Side-chain substitutions in a minibinder against a PadR domain

The starting design is a helical minibinder of 71 residues that rests its first and third helices against its target, a PadR N-terminal domain-containing transcription regulator from Spirochaetota. Every structure here is a computed model, and every outcome is a prediction rather than a measurement.

Target: MERDEELLEKWKSQFRKGFLELCLLELLSAEGRSYGLAIMERMRDLGLDISEGTLYPLLMRLTKDGSIAASWETPEVGHPRKYYTITSLGATLLSAMIEEYDRSQAVRTGISGGGKAE

Starting design: DRYKKDLIFDLRELIFIAKEILKSDKASKSERKELKGAIKKSKKSIKKGEGLEEILNKAEKVVKKYLKYLQ

Computed backbone of the complex, before any changes:
């Protein structure tokens, strides 16, 4: 029972590394620009609970890679806030990631005996 | 309240960025002192729940000044 949970968490940790990147790009593509707290809350609402310690490095890396862009914007009321948007490079990468993700599902299904079109 | 949660979250993001600038080892001794001061004040403001808007605005200006070191 407790051992099963530990092994599952180890697997989930490895699985999430690439998956979170895909999810973040898809979120920005589908919902438009956003900011860190909103991203974290939206992911949680969809069932993907991520920590600040995971999110901030991911956002920084994707910004450095050019997949997303960051800008500091001041709302009419309140404080300056850092917003993230997907770039054209990010959108191109996202399309390729989705194709690879779909291929991965086909592999798993093929092994379990589902087979394509069967 | 949501506004307070937003301020705290944004301060934590600024702290993260400031720490990354410090890791880059490109900031001068005085610039490093300024960044470390911003981090300290931001953490104190978060813990007390006081002065969040004022401290966030000051921290944002410091961090933006040295973003060039993350290029």
């Amino acid at each position: 029972m407790e051992r099963d949970e530990e092994l599952l968490e180890k697997w989930k940790s490895q699985f999430r590394k690439g998956f979170l990147e895909l999810c973040l790009l898809e979120l920005l593509s589908a919902e438009g620009r956003s900011y860190g707290l909103a991203i974290m809350e939206r992911m949680r609402d969809l069932g993907l609970d991520i920590s600040e310690g995971t999110l901030y490095p991911l956002l920084m890396r994707l910004t450095k890679d050019g997949s997303i862009a960051a800008s500091w914007e001041t709302p009419e009321v309140g404080h300056p806030r850092k917003y993230y948007t997907i770039t054209s490079l990010g959108a191109t990468l996202l399309s390729a990631m989705i194709e690879e993700y779909d291929r991965s599902q086909a592999v798993r299904t093929g092994i379990s005996g589902g087979g394509k079109a069967e | 309240d949501r506004y307070k949660k937003d301020l705290i979250f944004d301060l934590r993001e600024l702290i993260f960025i400031a720490k990354e600038i410090l890791k880059s080892d490109k900031a001068s001794k005085s610039e490093r002192k300024e960044l470390k001061g911003a981090i300290k004040k931001s953490k104190k403001s978060i813990k007390k729940g006081e002065g969040l808007e004022e401290i966030l605005n000051k921290a944002e200006k410091v961090v933006k000044k040295y973003l060039k070191y993350l290029q």

Helix 1 supplies most of the interface. Near its beginning, binder R2 and K5 form salt bridges with target E41, while binder D6 and D10 pair with target R81. Binder F9, E13 and F16 gather around target Y56. From helix 3, binder L56, E60 and K64 meet a patch formed by the target's strand residue W72 and loop residues H79 and P80.

Each variant is built on and compared with the best design so far, called the template. Substitutions always refer to the binder.

The first variant, R2F/F9V, comes out far behind in the prediction. In the template, R2 hydrogen-bonds to target Y35 as well as pairing with E41, and binder F9 lies against target G36, L37, M40, E52 and Y56. Phenylalanine cannot supply arginine's polar contacts, and valine covers less surface than an aromatic ring. The variant cannot be placed reliably on the target, and either change could be responsible.

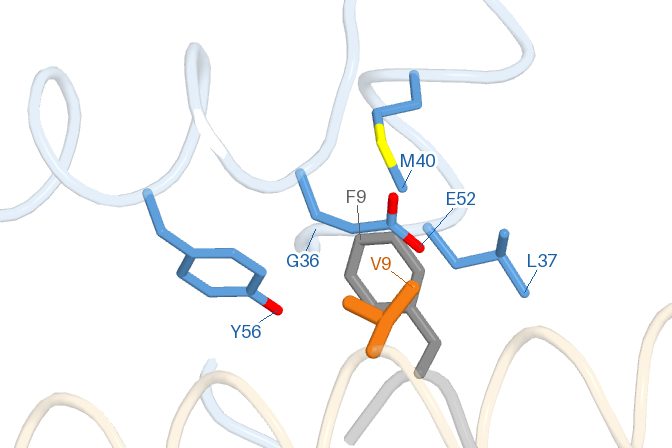
F9V, with the old side chain in gray, the new one in orange, and target G36, L37, M40, E52 and Y56 in blue. Here and below, any dashes link polar atoms that lie close in one sampled model; the text goes by what most predictions agree on, which may be fewer bonds.

F9N/E13Y brings a large predicted loss, again without a trustworthy model of the complex. Asparagine puts a small polar group where F9 met largely nonpolar surface. Tyrosine adds a bulky ring in place of binder E13, which rested on target Y56 and hydrogen-bonded to target Y84. Both changes are plausibly costly, but their effects cannot be separated.

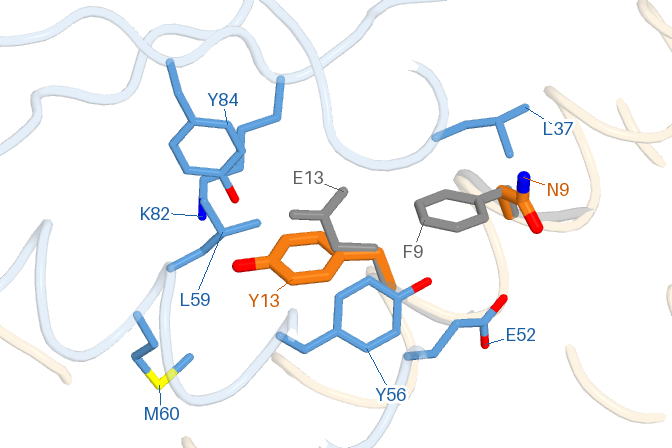
F9N/E13Y laid onto the template's pose, near target L37, E52, Y56, K82 and Y84.

With D6A/E13Q, predicted affinity decreases sharply. Alanine cannot keep the salt bridge from binder D6 to target R81, while glutamine preserves the shape of E13 but removes its charge. Losing negative charge beside basic target residues may explain the result, though the variant's position is too uncertain to show which contacts survive.

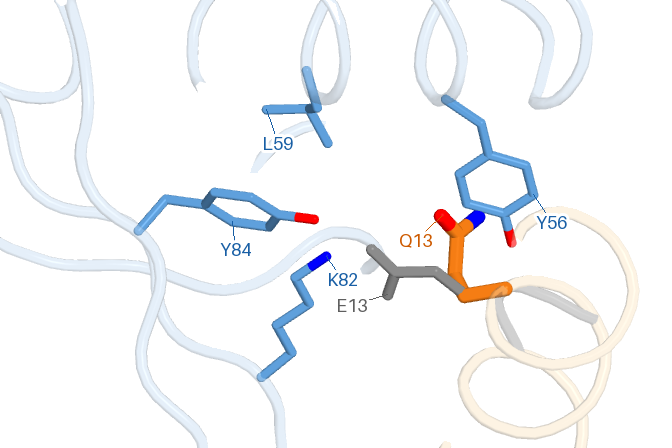
E13Q laid onto the template's pose, with target Y56, L59, K82 and Y84.

E13L, made alone, ranks far lower and leaves the binding arrangement unresolved. This time the effect belongs to one position. Leucine could in principle lie against target Y56, but it cannot accept a hydrogen bond from target Y84. The site seems to need glutamate's polar end as well as its carbon chain.

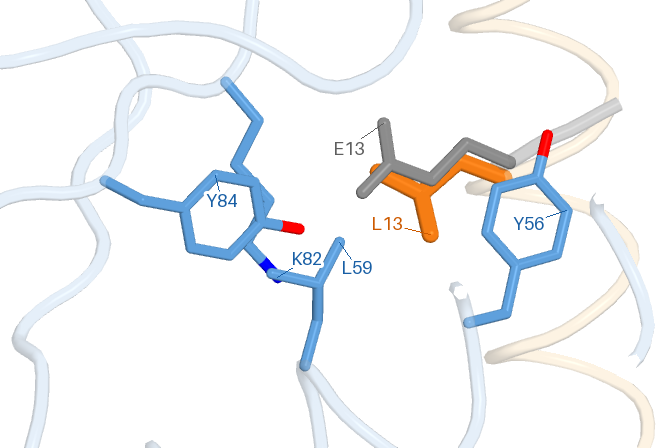
E13L beside target Y56, L59, K82 and Y84.

R2Q/S42A leaves predicted affinity about the same. Glutamine gives up the bonds from binder R2 to target Y35 and E41, and only grazes target L37 and E41. Binder position 42, on helix 2, has no lasting contact with the target in either form. The polar contacts of R2 therefore look dispensable, and the starting design remains the template.

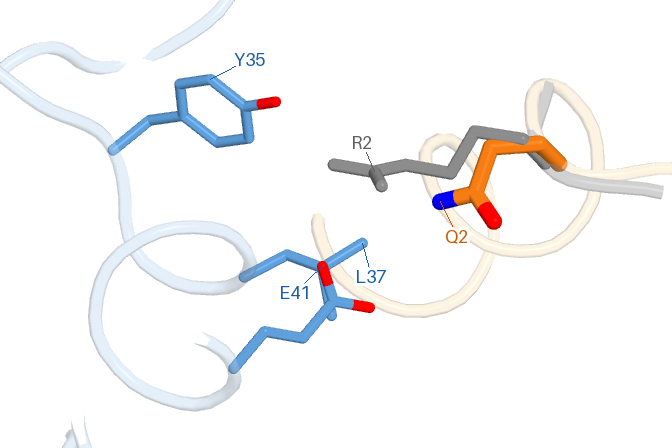
R2Q with target Y35, L37 and E41.

L14V also ranks level with the template. Leucine and valine both touch target W72, and in the variant binder I17 meets that ring too. A smaller hydrophobic residue appears adequate here, perhaps because its neighbor shares the work. The substitution is not kept.

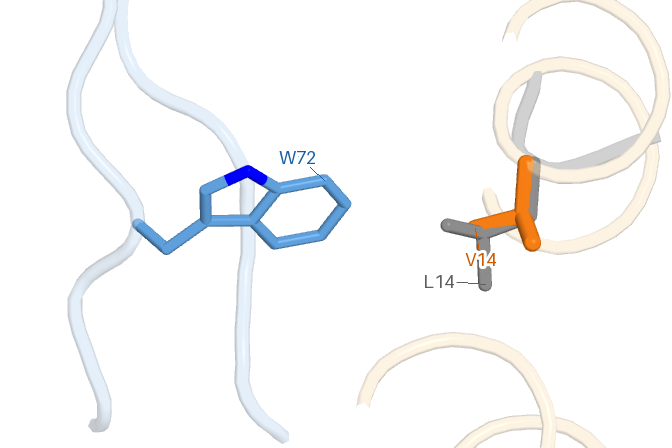
L14V next to target W72.

L56H comes out ahead in the prediction. On helix 3, the leucine leaned against target H79. Histidine keeps that contact, extends to target P80 and forms a hydrogen bond with the proline's backbone. Loops often leave backbone groups free for a partner, which may be why a ring that can also hydrogen-bond suits this spot. This variant becomes the template.

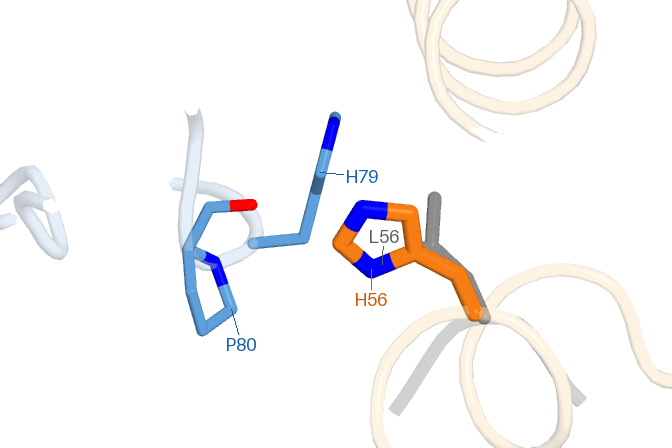
L56H with target H79 and P80.

H56L/L67E is expected to enhance affinity further. Restoring leucine removes the backbone hydrogen bond but retains contact with target H79 and P80. Farther along helix 3, L67 only brushed target W72, whereas glutamate hydrogen-bonds to it and forms a salt bridge with target K82. Some helix 1 contacts also shift, with I17 reaching target W72 and R2 releasing target Y35.

This new template differs from the start only by L67E, so that substitution accounts for its advantage over the start, probably through the added polar pairing. Whether leucine or histidine is preferable at binder position 56 alongside E67 remains untested.

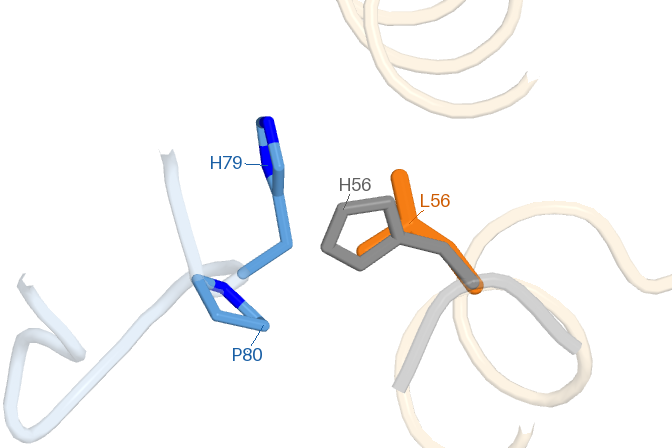
H56L beside target H79 and P80.

Predicted affinity increases with E60F. Binder E60 lay against target W72 and P80 without forming a salt bridge. Phenylalanine touches both and also reaches target T74. Tryptophan and proline offer ring surfaces that pair well with aromatic side chains, so the likely benefit is closer nonpolar packing without the cost of partly burying a charge. F60 joins E67 in the template.

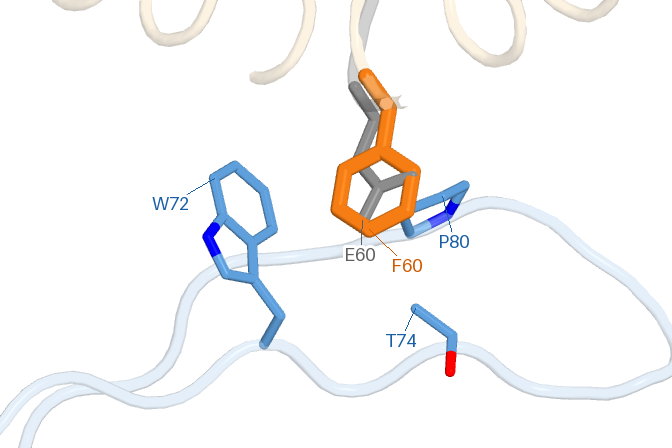
E60F among target W72, T74 and P80.

L7H/F9V makes no clear difference to the prediction and is not carried forward. Histidine keeps the contact that binder L7 had with target H79 and adds a hydrogen bond to it. Valine still meets target L37 and E52, but loses M40 and the backbone hydrogen bond with target Y56. F9V was also part of a large predicted loss earlier, so context matters. H7 may compensate, the revised helix 3 may make the binder more forgiving, or R2F may have caused much of that earlier drop.

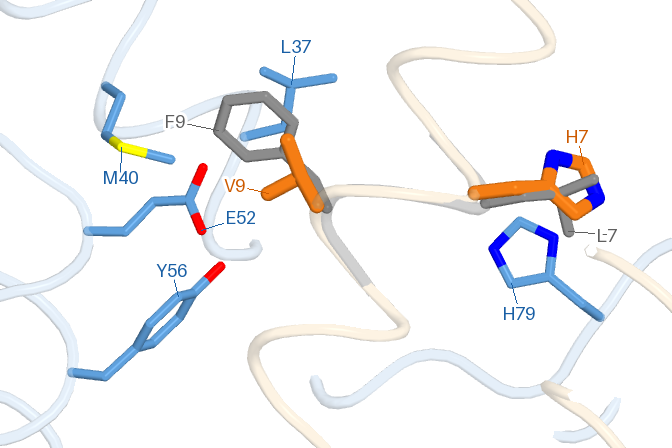
L7H/F9V with target L37, M40, E52, Y56 and H79.

F60M ranks lower than the template. Methionine stays on target W72 and P80 but no longer reaches T74, and extra contacts from binder F9 to target G36 and Y56 do not make up the difference. Hydrophobic character alone seems insufficient to match phenylalanine, whose broad, rigid ring probably covers this patch better than a flexible chain.

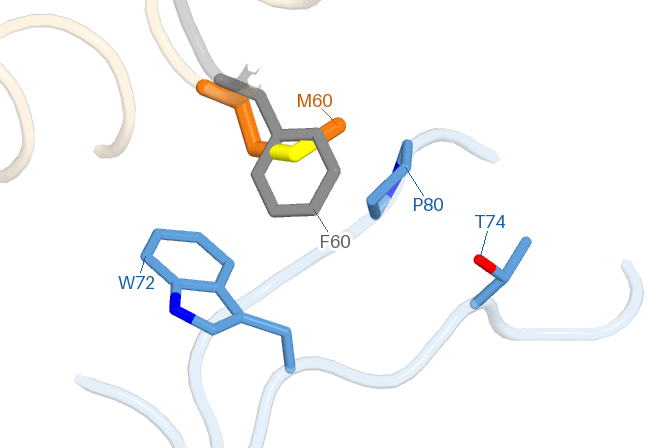
F60M against target W72, T74 and P80.

For D6S, predicted affinity holds roughly steady. Serine replaces the salt bridge to target R81 with a hydrogen bond, while binder K5 slips off target L37. A small polar residue appears sufficient here, possibly because binder D10 still offers that arginine a negative partner. The template keeps D6.

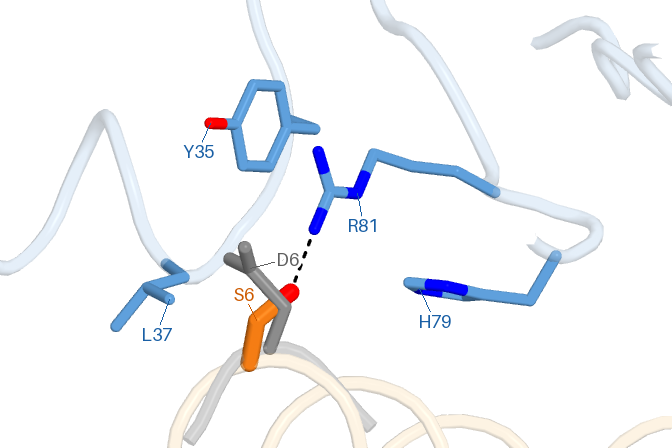
D6S near target Y35, L37, H79 and R81.

E13D is expected to reduce affinity. Aspartate retains the charge and the contact with target Y56, but it is one carbon shorter and the hydrogen bond to target Y84 disappears. Taken with E13L, this suggests that binder position 13 needs both a hydrogen-bond acceptor and the length to deliver it. Glutamine has both, but was tried only with D6A, so the role of charge stays open.

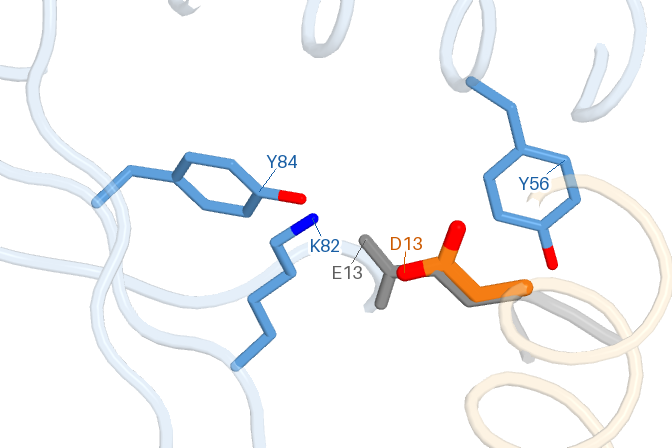
E13D with target Y56, K82 and Y84.

R12K/F60E comes out behind in the prediction. On helix 1, lysine preserves the salt bridge from binder R12 to target E52, though with less close packing. Glutamate at binder position 60 loses target T74, and binder I17 shifts from target W72 to target M60. Since E60F alone was a predicted gain, its reversal is the likelier cause, although R12K may contribute.

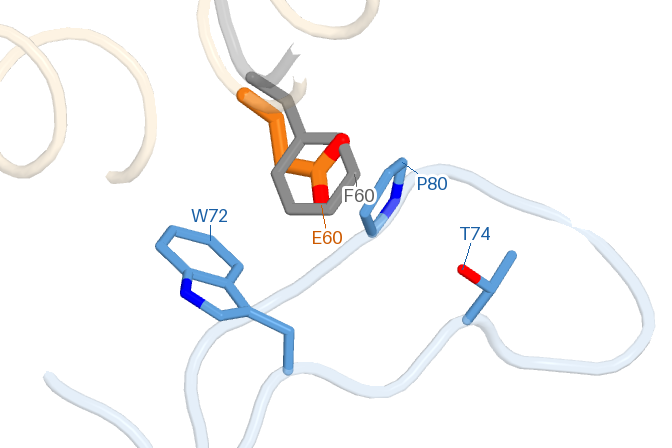
F60E beside target W72, T74 and P80.

R12K/N57K ranks about even with the template, which stays unchanged. Here K12 keeps both the packing and the salt bridge with target E52. On helix 3, N57 scarcely reached target P80, while lysine hydrogen-bonds to the backbone of target G78. Either positive residue seems workable at binder position 12. The added bond brings no evident benefit, perhaps because it must compete with water.

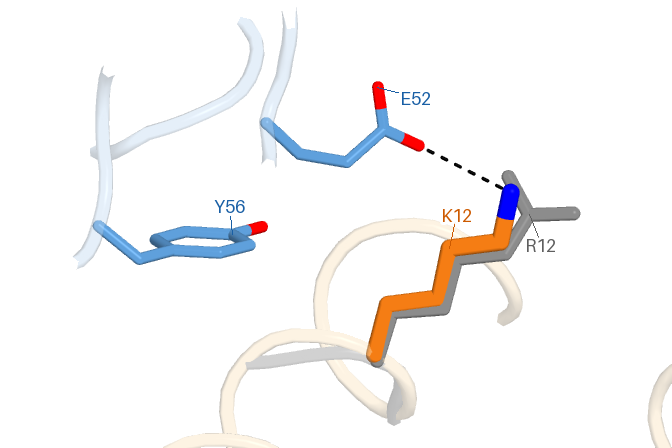
R12K with target E52 and Y56.

F9R/L70Y produces a large predicted loss. Arginine still touches target L37, but gives up the other contacts of F9 and brings a positive charge close to target R44. Binder K5 also loses its hold on target L37 and E41. At the end of helix 3, tyrosine rests on target M60 just as L70 did. Lost packing and charge repulsion make F9R the more plausible cause, though it is not tested alone.

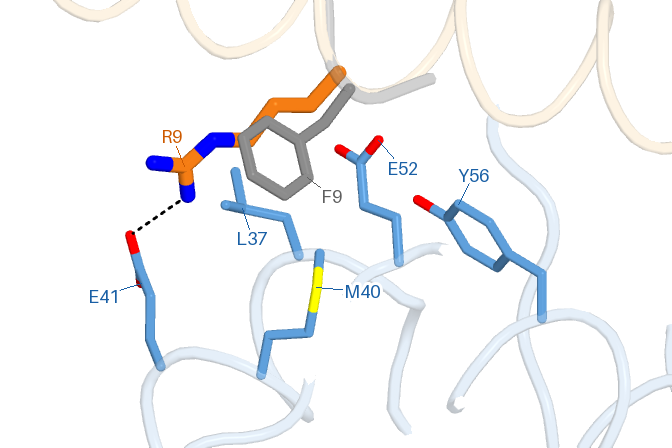
F9R among target L37, M40, E41, E52 and Y56.

The best design overall is the start with E60F/L67E. It ranks far higher than the starting design, and its interface is modeled with confidence.

Final design: DRYKKDLIFDLRELIFIAKEILKSDKASKSERKELKGAIKKSKKSIKKGEGLEEILNKAFKVVKKYEKYLQ

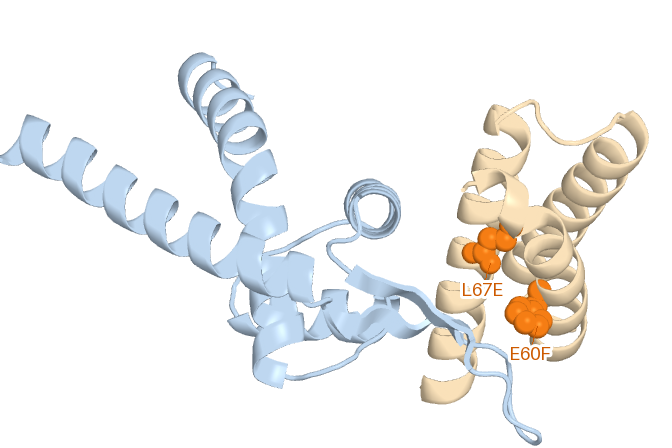
The final complex, with the target in pale blue, the binder in pale orange and the E60F/L67E side chains as orange spheres.

Against this target, the predictions favor a binder that keeps helix 1 seated around target Y56 and fits helix 3 closely to the surface around target W72. On helix 1, the clearest preference is glutamate at position 13, long enough to hydrogen-bond to target Y84. Binder position 9 appears to suit a hydrophobic residue facing target L37 and M40, with phenylalanine retained and valine tolerated in one setting. Binder D10 and F16 also sit in the interface, but their importance is untested.

On helix 3, the predictions favor phenylalanine at position 60, spanning target W72, T74 and P80, and glutamate at 67, pairing with target W72 and K82. Histidine at binder position 56 is a predicted gain on the starting design, although the final one has leucine. There is more latitude at binder positions 2, 6, 12 and 14, where glutamine, serine, lysine and valine, respectively, appear in variants with little predicted change.

The predictions argue against shortening binder E13 or making it nonpolar, and against trading the ring of binder F60 for a flexible chain. Less certainly, because those substitutions came in pairs, they also discourage a polar or positive residue at binder position 9, close to target L37 and R44.